# Fitting an antibody to the surface of MazF

The binder covers a patch of loops, strands and a little helix on a Hyphomicrobiales protein annotated as transcriptional modulator of MazE/toxin MazF.

Target sequence: MKRGDVVIVALPGDYGKARPAVVLQNDRLAGKLDSSVIALLTTFDEGARVLRVAVEPTKENGLAKTSRVMVDKLYSLPRHRMREAIGHLDTETMLNVDRALMMLLALDPLRVNDRSSPSEGDTP

The starting antibody Fv: VH: QVQLVQSGAEVKKPGASVKVSCKASGYTFTYHDMHWVRQAPGQGLEWMGYIDIDIDETKYAQNFQDRVTMTRDTSISTAYMELSRLRSDDTAVYYCARLPDDGFGVAFGYWGQGTTVTVSS VL: DIVMSQSPSSLSASVGDRVTITCKSSQSLYDNDISKNWLAWYQQKPGKSPKLLIYWASTRASGVPDRFSGSGSGTDFTLTISSLQPEDFATYYCQQSDDGITFGQGTKLEIK

The two are predicted to dock like this:
């Protein structure tokens, strides 16, 4: 199971109903955690569009209809609630997912990688 | 192999309670929900609810919401269903049931042998 | 609650016959996100626990003979036994799991 895989999951409290999701967990954490972070997929065109990443069906991704990655519907699921991948999202789609996640979570690589404020050491 | 073994038959008076056990074997107990379904004599099947064994959360059918309690003991791989304030129309065979190994069809691939509960005045 | 209606309530048939049983739901059971219907079929013999035959309307459960097949989508579903065997004498139930879980009233299949 790798980041970008399209997998079938069962959320707690949903009678065991199956639904598609995208694996978001960093591959470097494979085997180190007993859970994985995923984002749900939906075919419905509702909710905040900026937090929906459109995905057209292909043989490679295993989807039957136009779907949307819901980057605001994140879950951490144990392995036993996940089944083997049915497909995989392409690189361009995963870059769009990455951009949506960075906006949702207020992630800025420059701010996070800066050990001190840039203005602290560089006053003119 | 998956087995679900239930407790023996019960005879109760109206107003009493009954607690049916379902001992699971052949799989990791916490990996699968346990559902409960009953069948009155000569009647069809009626879903009562389920318990998520992993997180100890329940959902009950509306008809049973105020009278049923589902619990589990993970140390002995056993699920329980307790029905209170029994009436004569609660006379039925009570089954525990589990989804198939793929886990996602929301259909019952494994069933206990059934526990007959007779409520008579 | 989603109401499940089976037809017929009972039928008689001979070994080797093709048998069809229908099930109608009060609302669509089709799930667009997974492209499946939340519909299952069971066989139950007297004094026995139910046995799962079909789930997702058309997926045969493990160990179920090929003569059992399910079809349909939305609100109308059919269980077909292509060549009836003596051991197929039973009551058959459909079940929905789209919103809660409810069963049809059953169809009793008797040998002629």
């Amino acid at each position: 199971m790798k980041r970008g895989d399209v997998v079938i999951v069962a959320l707690p409290g949903d009678y065991g109903k199956a639904r598609p999701a995208v694996v978001l967990q960093n591959d470097r954490l494979a085997g180190k955690l007993d859970s994985s972070v995923i984002a749900l997929l939906t075919t419905f065109d509702e909710g905040a569009r900026v937090l929906r990443v459109a995905v057209e069906p292909t043989k490679e991704n295993g989807l039957a209809k136009t779907s949307r990655v819901m980057v605001d519907k994140l879950y951490s699921l144990p392995r036993h609630r996940m089944r083997e991948a049915i497909g995989h999202l392409d690189t361009e789609t995963m870059l769009n997912v990455d951009r949506a996640l960075m906006m949702l979570l207020a992630l800025d690589p420059l701010r996070v990688n800066d050990r001190s404020s840039p203005s602290e050491g560089d006053t003119p | 192999q998956v087995q679900l073994v239930q407790s023996g038959a019960e005879v109760k008076k109206p107003g009493a309670s009954v607690k049916v056990s379902c001992k699971a074997s052949g799989y990791t107990f916490t990996y699968h929900d346990m559902h409960w379904v009953r069948q009155a004599p000569g009647q069809g099947l009626e879903w009562m609810g389920y318990i998520d064994i992993d997180i100890d959360e329940t959902k009950y059918a509306q008809n049973f919401q105020d009278r049923v309690t589902m619990t589990r003991d993970t140390s002995i791989s056993t699920a329980y269903m307790e029905l209170s304030r029994l009436r004569s129309d609660d006379t039925a065979v009570y089954y525990c049931a589990r989804l198939p190994d793929d886990g996602f069809g929301v259909a019952f691939g494994y069933w206990g042998q059934g526990t007959t509960v007779t409520v008579s005045s | 609650d989603i109401v499940m209606s089976q037809s017929p309530s009972s039928l008689s048939a001979s070994v080797g016959d093709r048998v069809t049983i229908t099930c109608k739901s009060s609302q669509s059971l089709y799930d667009n996100d997974i492209s499946k219907n939340w519909l299952a079929w069971y066989q139950q013999k007297p004094g026995k626990s139910p046995k799962l035959l079909i789930y997702w309307a058309s997926t045969r459960a493990s160990g179920v003979p090929d003569r059992f097949s399910g079809s349909g989508s939305g609100t109308d579903f059919t269980l077909t036994i292509s060549s009836l065997q003596p051991e197929d004498f039973a009551t058959y139930y459909c079940q929905q799991s789209d919103d809660g879980i409810t069963f049809g009233q059953g169809t009793k299949l008797e040998i002629k």

All structures and outcomes here are computed, not measured, and real binding may differ. Binder residues are marked VH or VL and numbered sequentially along each chain; unmarked residues belong to the target. Each variant is made from, and compared with, the incumbent, the best design so far.

## Around Y15, R81 and R83

VH D102 hydrogen-bonds through its backbone to R83, while VL I34 grazes A18, R19 and P20. True or false: VH D102W + VL I34G strengthens predicted binding?

False; modelled binding weakens. No reliable pose emerges, so added bulk and lost hydrophobic surface are only possible explanations.

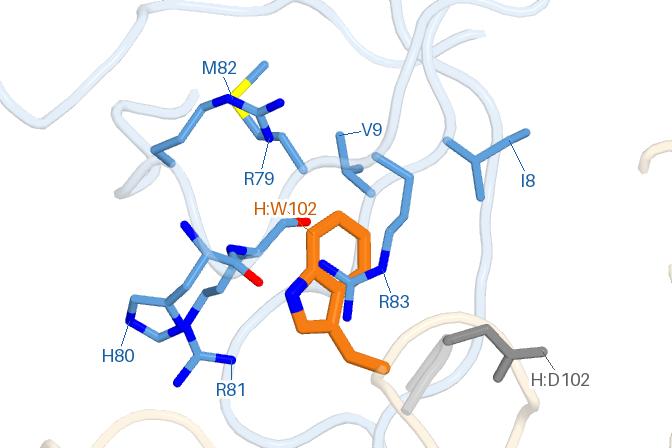
VH D102W is overlaid on the earlier pose near I8, V9 and R79 to R83, with the old side chain gray, the new orange and target residues blue. The close-ups each come from a single predicted structure, whose polar contacts are dashed; the discussion ignores those that don't recur across predictions.

VH Y50 rests against Y15, and VH D101 brushes R83. Does the antibody bind better with VH Y50S + VH D101S?

No, it is predicted to bind worse. Its placement is uncertain, but losing aromatic packing against Y15 may contribute.

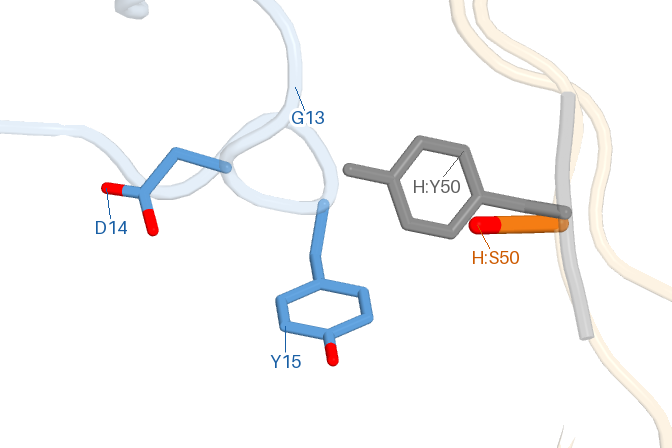
VH Y50S is shown beside G13, D14 and Y15.

VH D52 forms a salt bridge with R81, and VL S97 just reaches K17. What happens to binding with VH D52L + VL S97D?

Predicted binding gets much weaker, with no dependable pose. Leucine cannot keep the salt bridge, a plausible cost, though the new aspartate may also fit poorly.

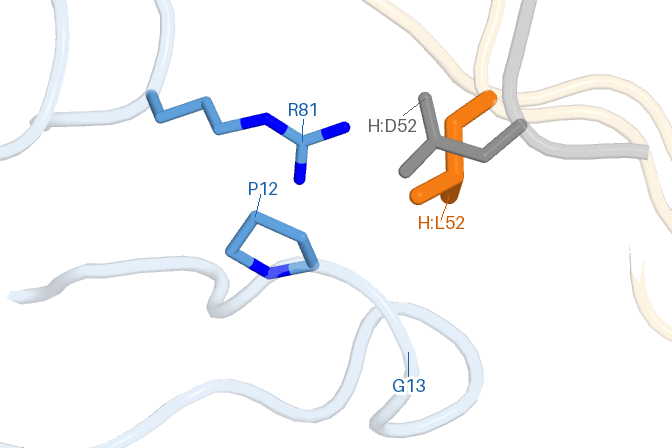
VH D52L appears with P12, G13 and R81.

## The VL loop at T43 and the contacts along G13 to A18

VL D33 hydrogen-bonds to T42 and T43, including the latter's backbone, and VL S35 skims A64. Does VL D33R + VL S35I favour binding or disfavour it?

The prediction disfavours it. The pose is unresolved, but either larger side chain could crowd this loop.

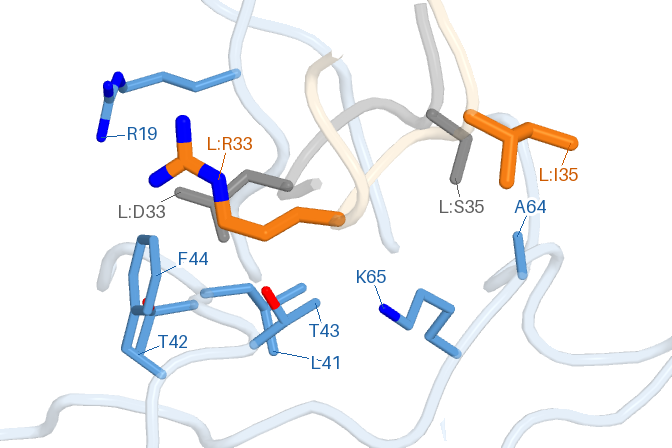
VL D33R + VL S35I is overlaid on the earlier pose near T42, T43, A64 and K65.

VH P100 has no stable target contact, while VL N32 hydrogen-bonds to K65. True or false: VH P100A + VL N32S strengthens binding?

True, predicted binding improves, and this variant becomes the incumbent. VL S32 hydrogen-bonds to T43, and VL I34 now packs against A18. The shorter serine may seat the loop better, although VH A100, still without a stable contact, could help indirectly.

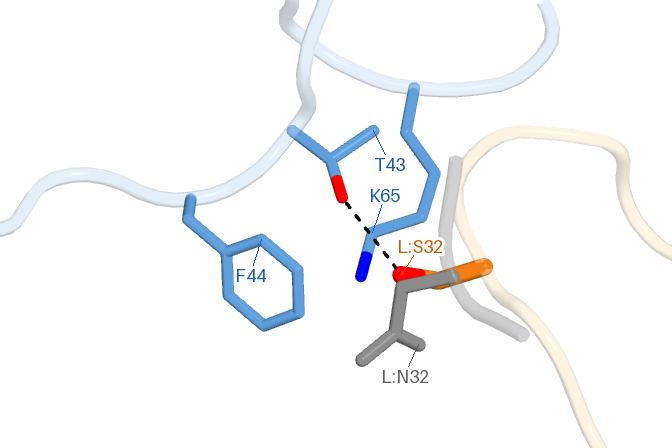
VL N32S is shown with T43, F44 and K65.

VH K59 hydrogen-bonds to the G13 backbone and leans on Y15; VH G103 grazes G16. Does the antibody bind better with VH K59F + VH G103Q?

No, far worse in the prediction, which finds no convincing pose. Phenylalanine cannot donate lysine's hydrogen bond, and glutamine may not fit where glycine does.

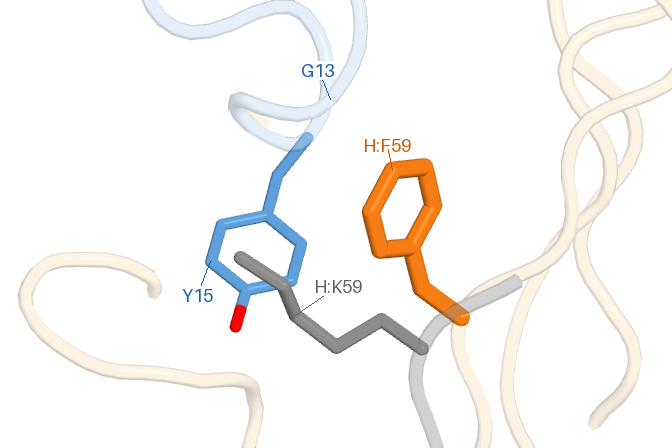
VH K59F appears beside G13 and Y15.

VL S32 hydrogen-bonds to T43, and VL G100 lightly contacts Y15. What happens if we go with VL S32K + VL G100M?

Expected binding falls sharply, and the placement becomes unreliable. Both sites may lack room for long side chains, and lysine could also repel K65.

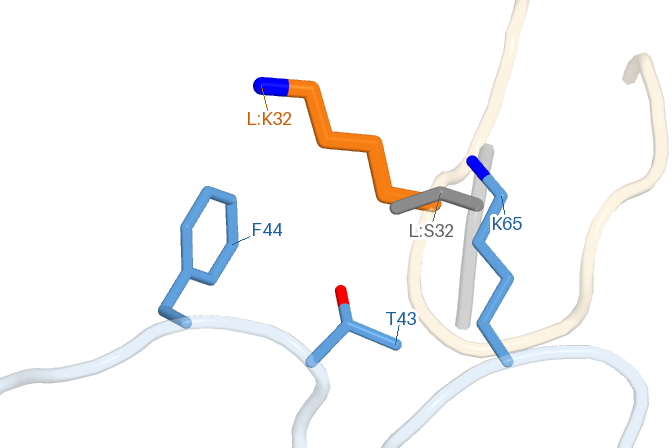
VL S32K is drawn with T43, F44 and K65.

VL D33 packs against P20 and T42 and hydrogen-bonds to T43, while VL W38 covers K17 and A18. Does VL D33Q + VL W38F favour binding or disfavour it?

Neither, it seems: predicted binding is about the same, and the incumbent stays. VL Q33 lies against P20, T42 and T43 without the hydrogen bonds. VL F38 keeps K17, but it and VL I34 no longer pack against A18. The remaining packing may suffice.

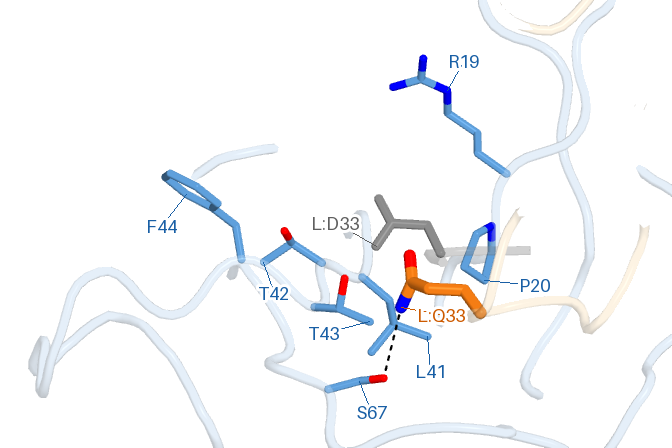
VL D33Q is shown among P20, T42, T43 and F44.

## The VH loops at H80 to R83, with their VL neighbours

VH D102 forms a salt bridge with R83 in the incumbent, and the VL D98 backbone hydrogen-bonds to K17. True or false: VH D102Q + VL D98Q strengthens binding?

False; computed binding gets weaker. VH Q102 has no lasting contact, while VL Q98 keeps the backbone bond. VH L99 gains packing against G16, but VH F104 loses V9 and A10, and VL I34 loses A18. Removing negative charge beside basic residues is a likely cost.

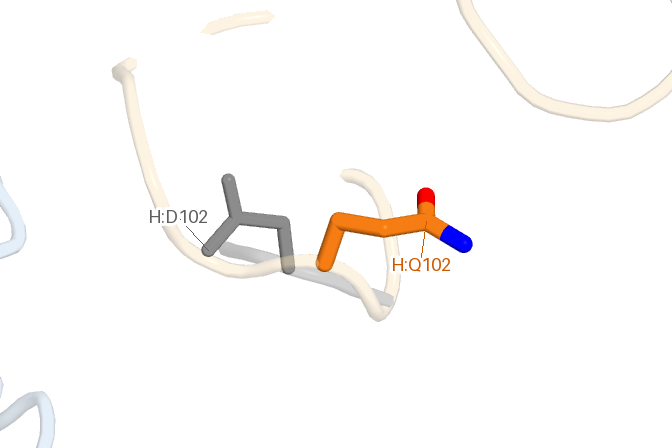
VH D102Q is shown with the old binder overlaid on the new pose and no target residue near enough to draw.

VH D54 only brushes H80 and R81, while VL D33 engages P20, T42 and T43. Does the antibody bind better with VH D54E + VL D33K?

No, predicted binding is about the same, so neither mutation is kept. VH E54 hydrogen-bonds to H80 and pairs with R81; VL K33 packs against P20 and T43 without hydrogen bonds. Elsewhere, VH D52 gains G13, VH I55 gains P12 and VL G100 gains Y15, which VH W47 loses. Gains and losses may cancel.

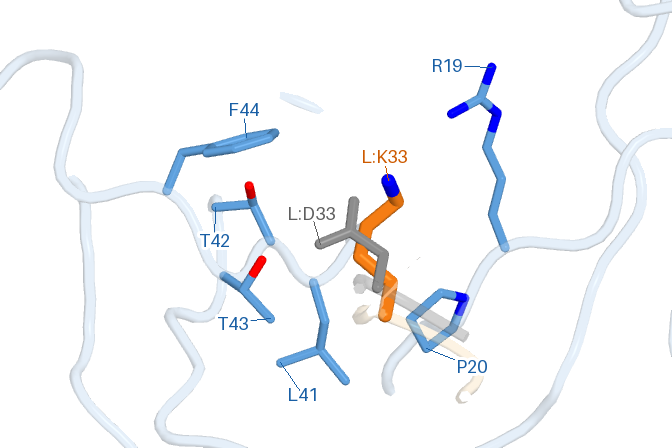
VL D33K appears near P20, T42, T43 and F44.

VH K59 contacts G13 and Y15, and VH F104 nestles among I8, V9, A10, A18 and R83. What happens to binding with VH K59N + VH F104L?

It is predicted to weaken, and no pose is well supported. Asparagine may fall short of G13, and leucine may fill the largely hydrophobic patch less fully than a ring.

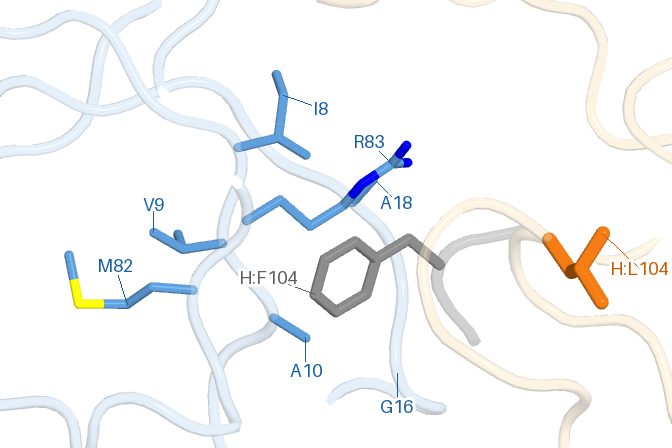
VH F104L is overlaid on the earlier pose amid I8, V9, A10, A18 and R83.

VH Y31 lies against H80, and VH V106 against Y15 and K17. Does VH Y31D + VH V106I favour binding or disfavour it?

The prediction strongly disfavours it. Without a trustworthy pose, lost packing at H80 and crowding near Y15 are both candidate causes.

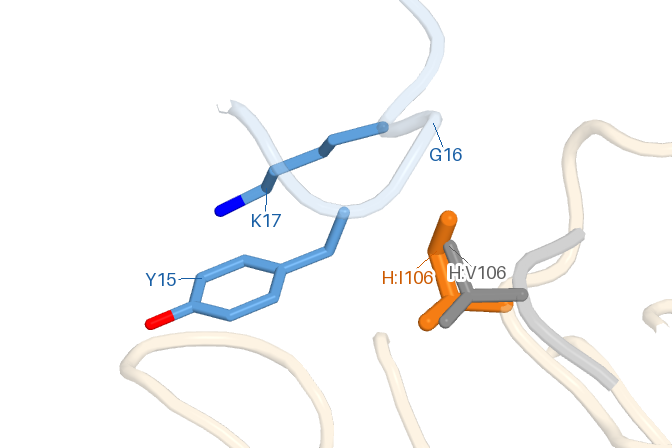
VH V106I is drawn beside Y15, G16 and K17.

## Contacts at A18, R81 and A64

VH T58 makes no consistent target contact, and VL W38 rests on K17 and A18. True or false: VH T58A + VL W38Y strengthens binding?

True, modelled binding improves, and both mutations join the incumbent. VL Y38 keeps K17 and hydrogen-bonds to the A18 backbone, while VH A58 still lacks a consistent contact. VH W47 and VH K59 lose packing against Y15, and VH F104 loses V9. Tyrosine's hydroxyl, which phenylalanine lacks, may explain the gain, though neither mutation is tested alone.

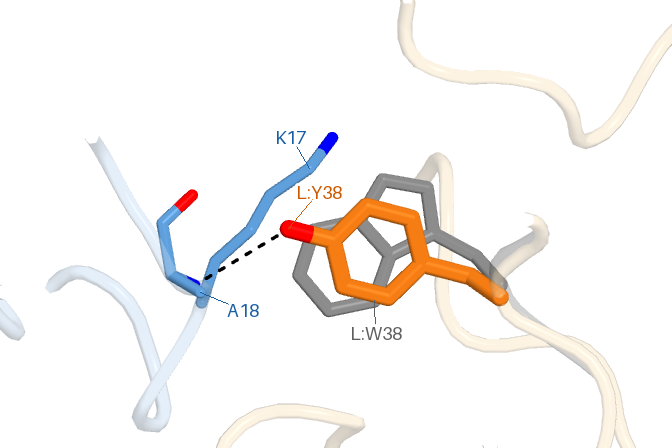
VL W38Y is shown with K17 and A18.

VH D54 now forms a salt bridge with R81, and VH D101 grazes R83. Does the antibody bind better with VH D54K + VH D101E?

No, it is expected to bind worse. VH K54 holds no stable contact, although the VH E101 backbone bonds to R83, VH D33 pairs with R81 and VH F104 regains V9. Reversing the charge beside R81 probably outweighs these additions.

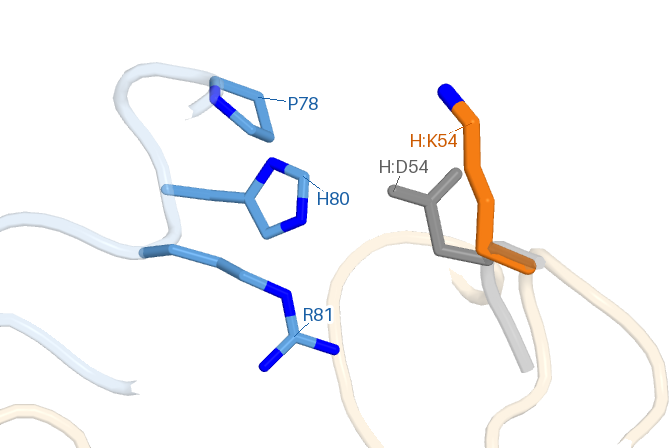
VH D54K appears with P78, H80 and R81.

VL S35 skims A64 and K65, and VL S97 just reaches Y15 and K17. What happens if we go with VL S35D + VL S97G?

Predicted binding improves, making this variant the incumbent. VL D35 packs against A64, and the VL G97 backbone hydrogen-bonds to Y15. VL Y30 gains K65 and VH F104 gains V9, while VL I101 loses Y15. Glycine may let the backbone approach Y15, and aspartate may suit nearby K65; their shares cannot be separated.

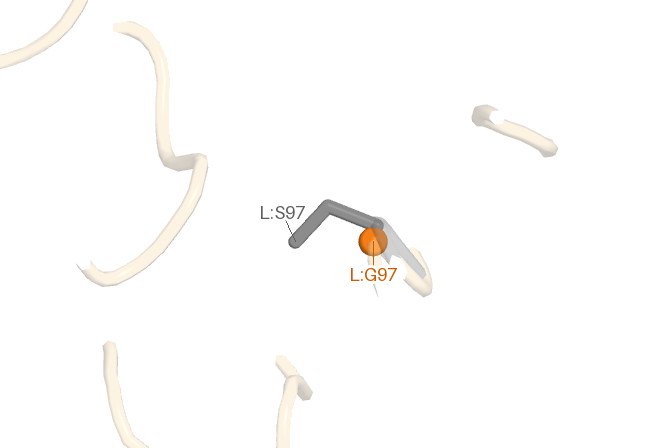
VL S97G is shown with no target residue close enough to draw.

## The whole interface

The best design carries VH T58A + VH P100A + VL N32S + VL S35D + VL W38Y + VL S97G. It is predicted to bind far better than the start, with a confidently modelled interface.

Its sequence: VH: QVQLVQSGAEVKKPGASVKVSCKASGYTFTYHDMHWVRQAPGQGLEWMGYIDIDIDEAKYAQNFQDRVTMTRDTSISTAYMELSRLRSDDTAVYYCARLADDGFGVAFGYWGQGTTVTVSS VL: DIVMSQSPSSLSASVGDRVTITCKSSQSLYDSDIDKNYLAWYQQKPGKSPKLLIYWASTRASGVPDRFSGSGSGTDFTLTISSLQPEDFATYYCQQGDDGITFGQGTKLEIK

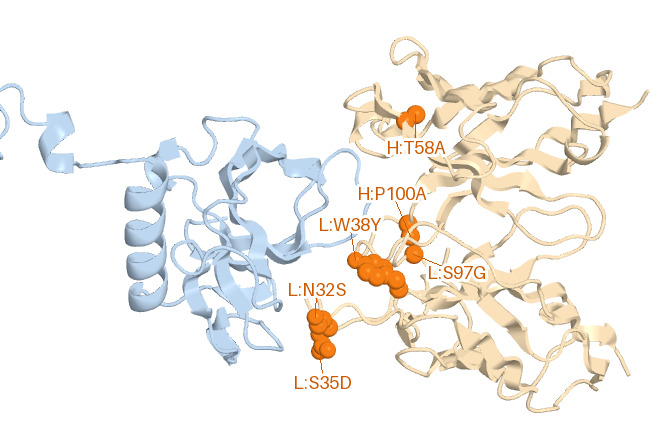
The final complex shows the target in pale blue, the binder in pale orange and side chains changed from the start as orange spheres.

Because mutations come in pairs, preferences at single positions are inferences. The predictions favour acidic side chains facing basic ones: VH D52 and VH D54 at R81, VL D98 at K17, and possibly VH D102 near R83. They favour aromatic packing from VH Y31 at H80, VH Y50 at Y15 and VH F104 at I8 to A10.

Backbone hydrogen bonds appear valuable too, with VH K59 reaching G13, VL Y38 reaching A18, and VL G97 and VL G100 offering their own backbones to Y15. Short polar residues suit VL 32 and VL 35, at T43 and A64. VL 33 seems more tolerant, accepting glutamine or lysine in the pairs tried.

The predictions argue against removing or reversing negative charge near R81, giving up the VH aromatic rings, or putting long side chains at VL S32, VL G100 and VH G103.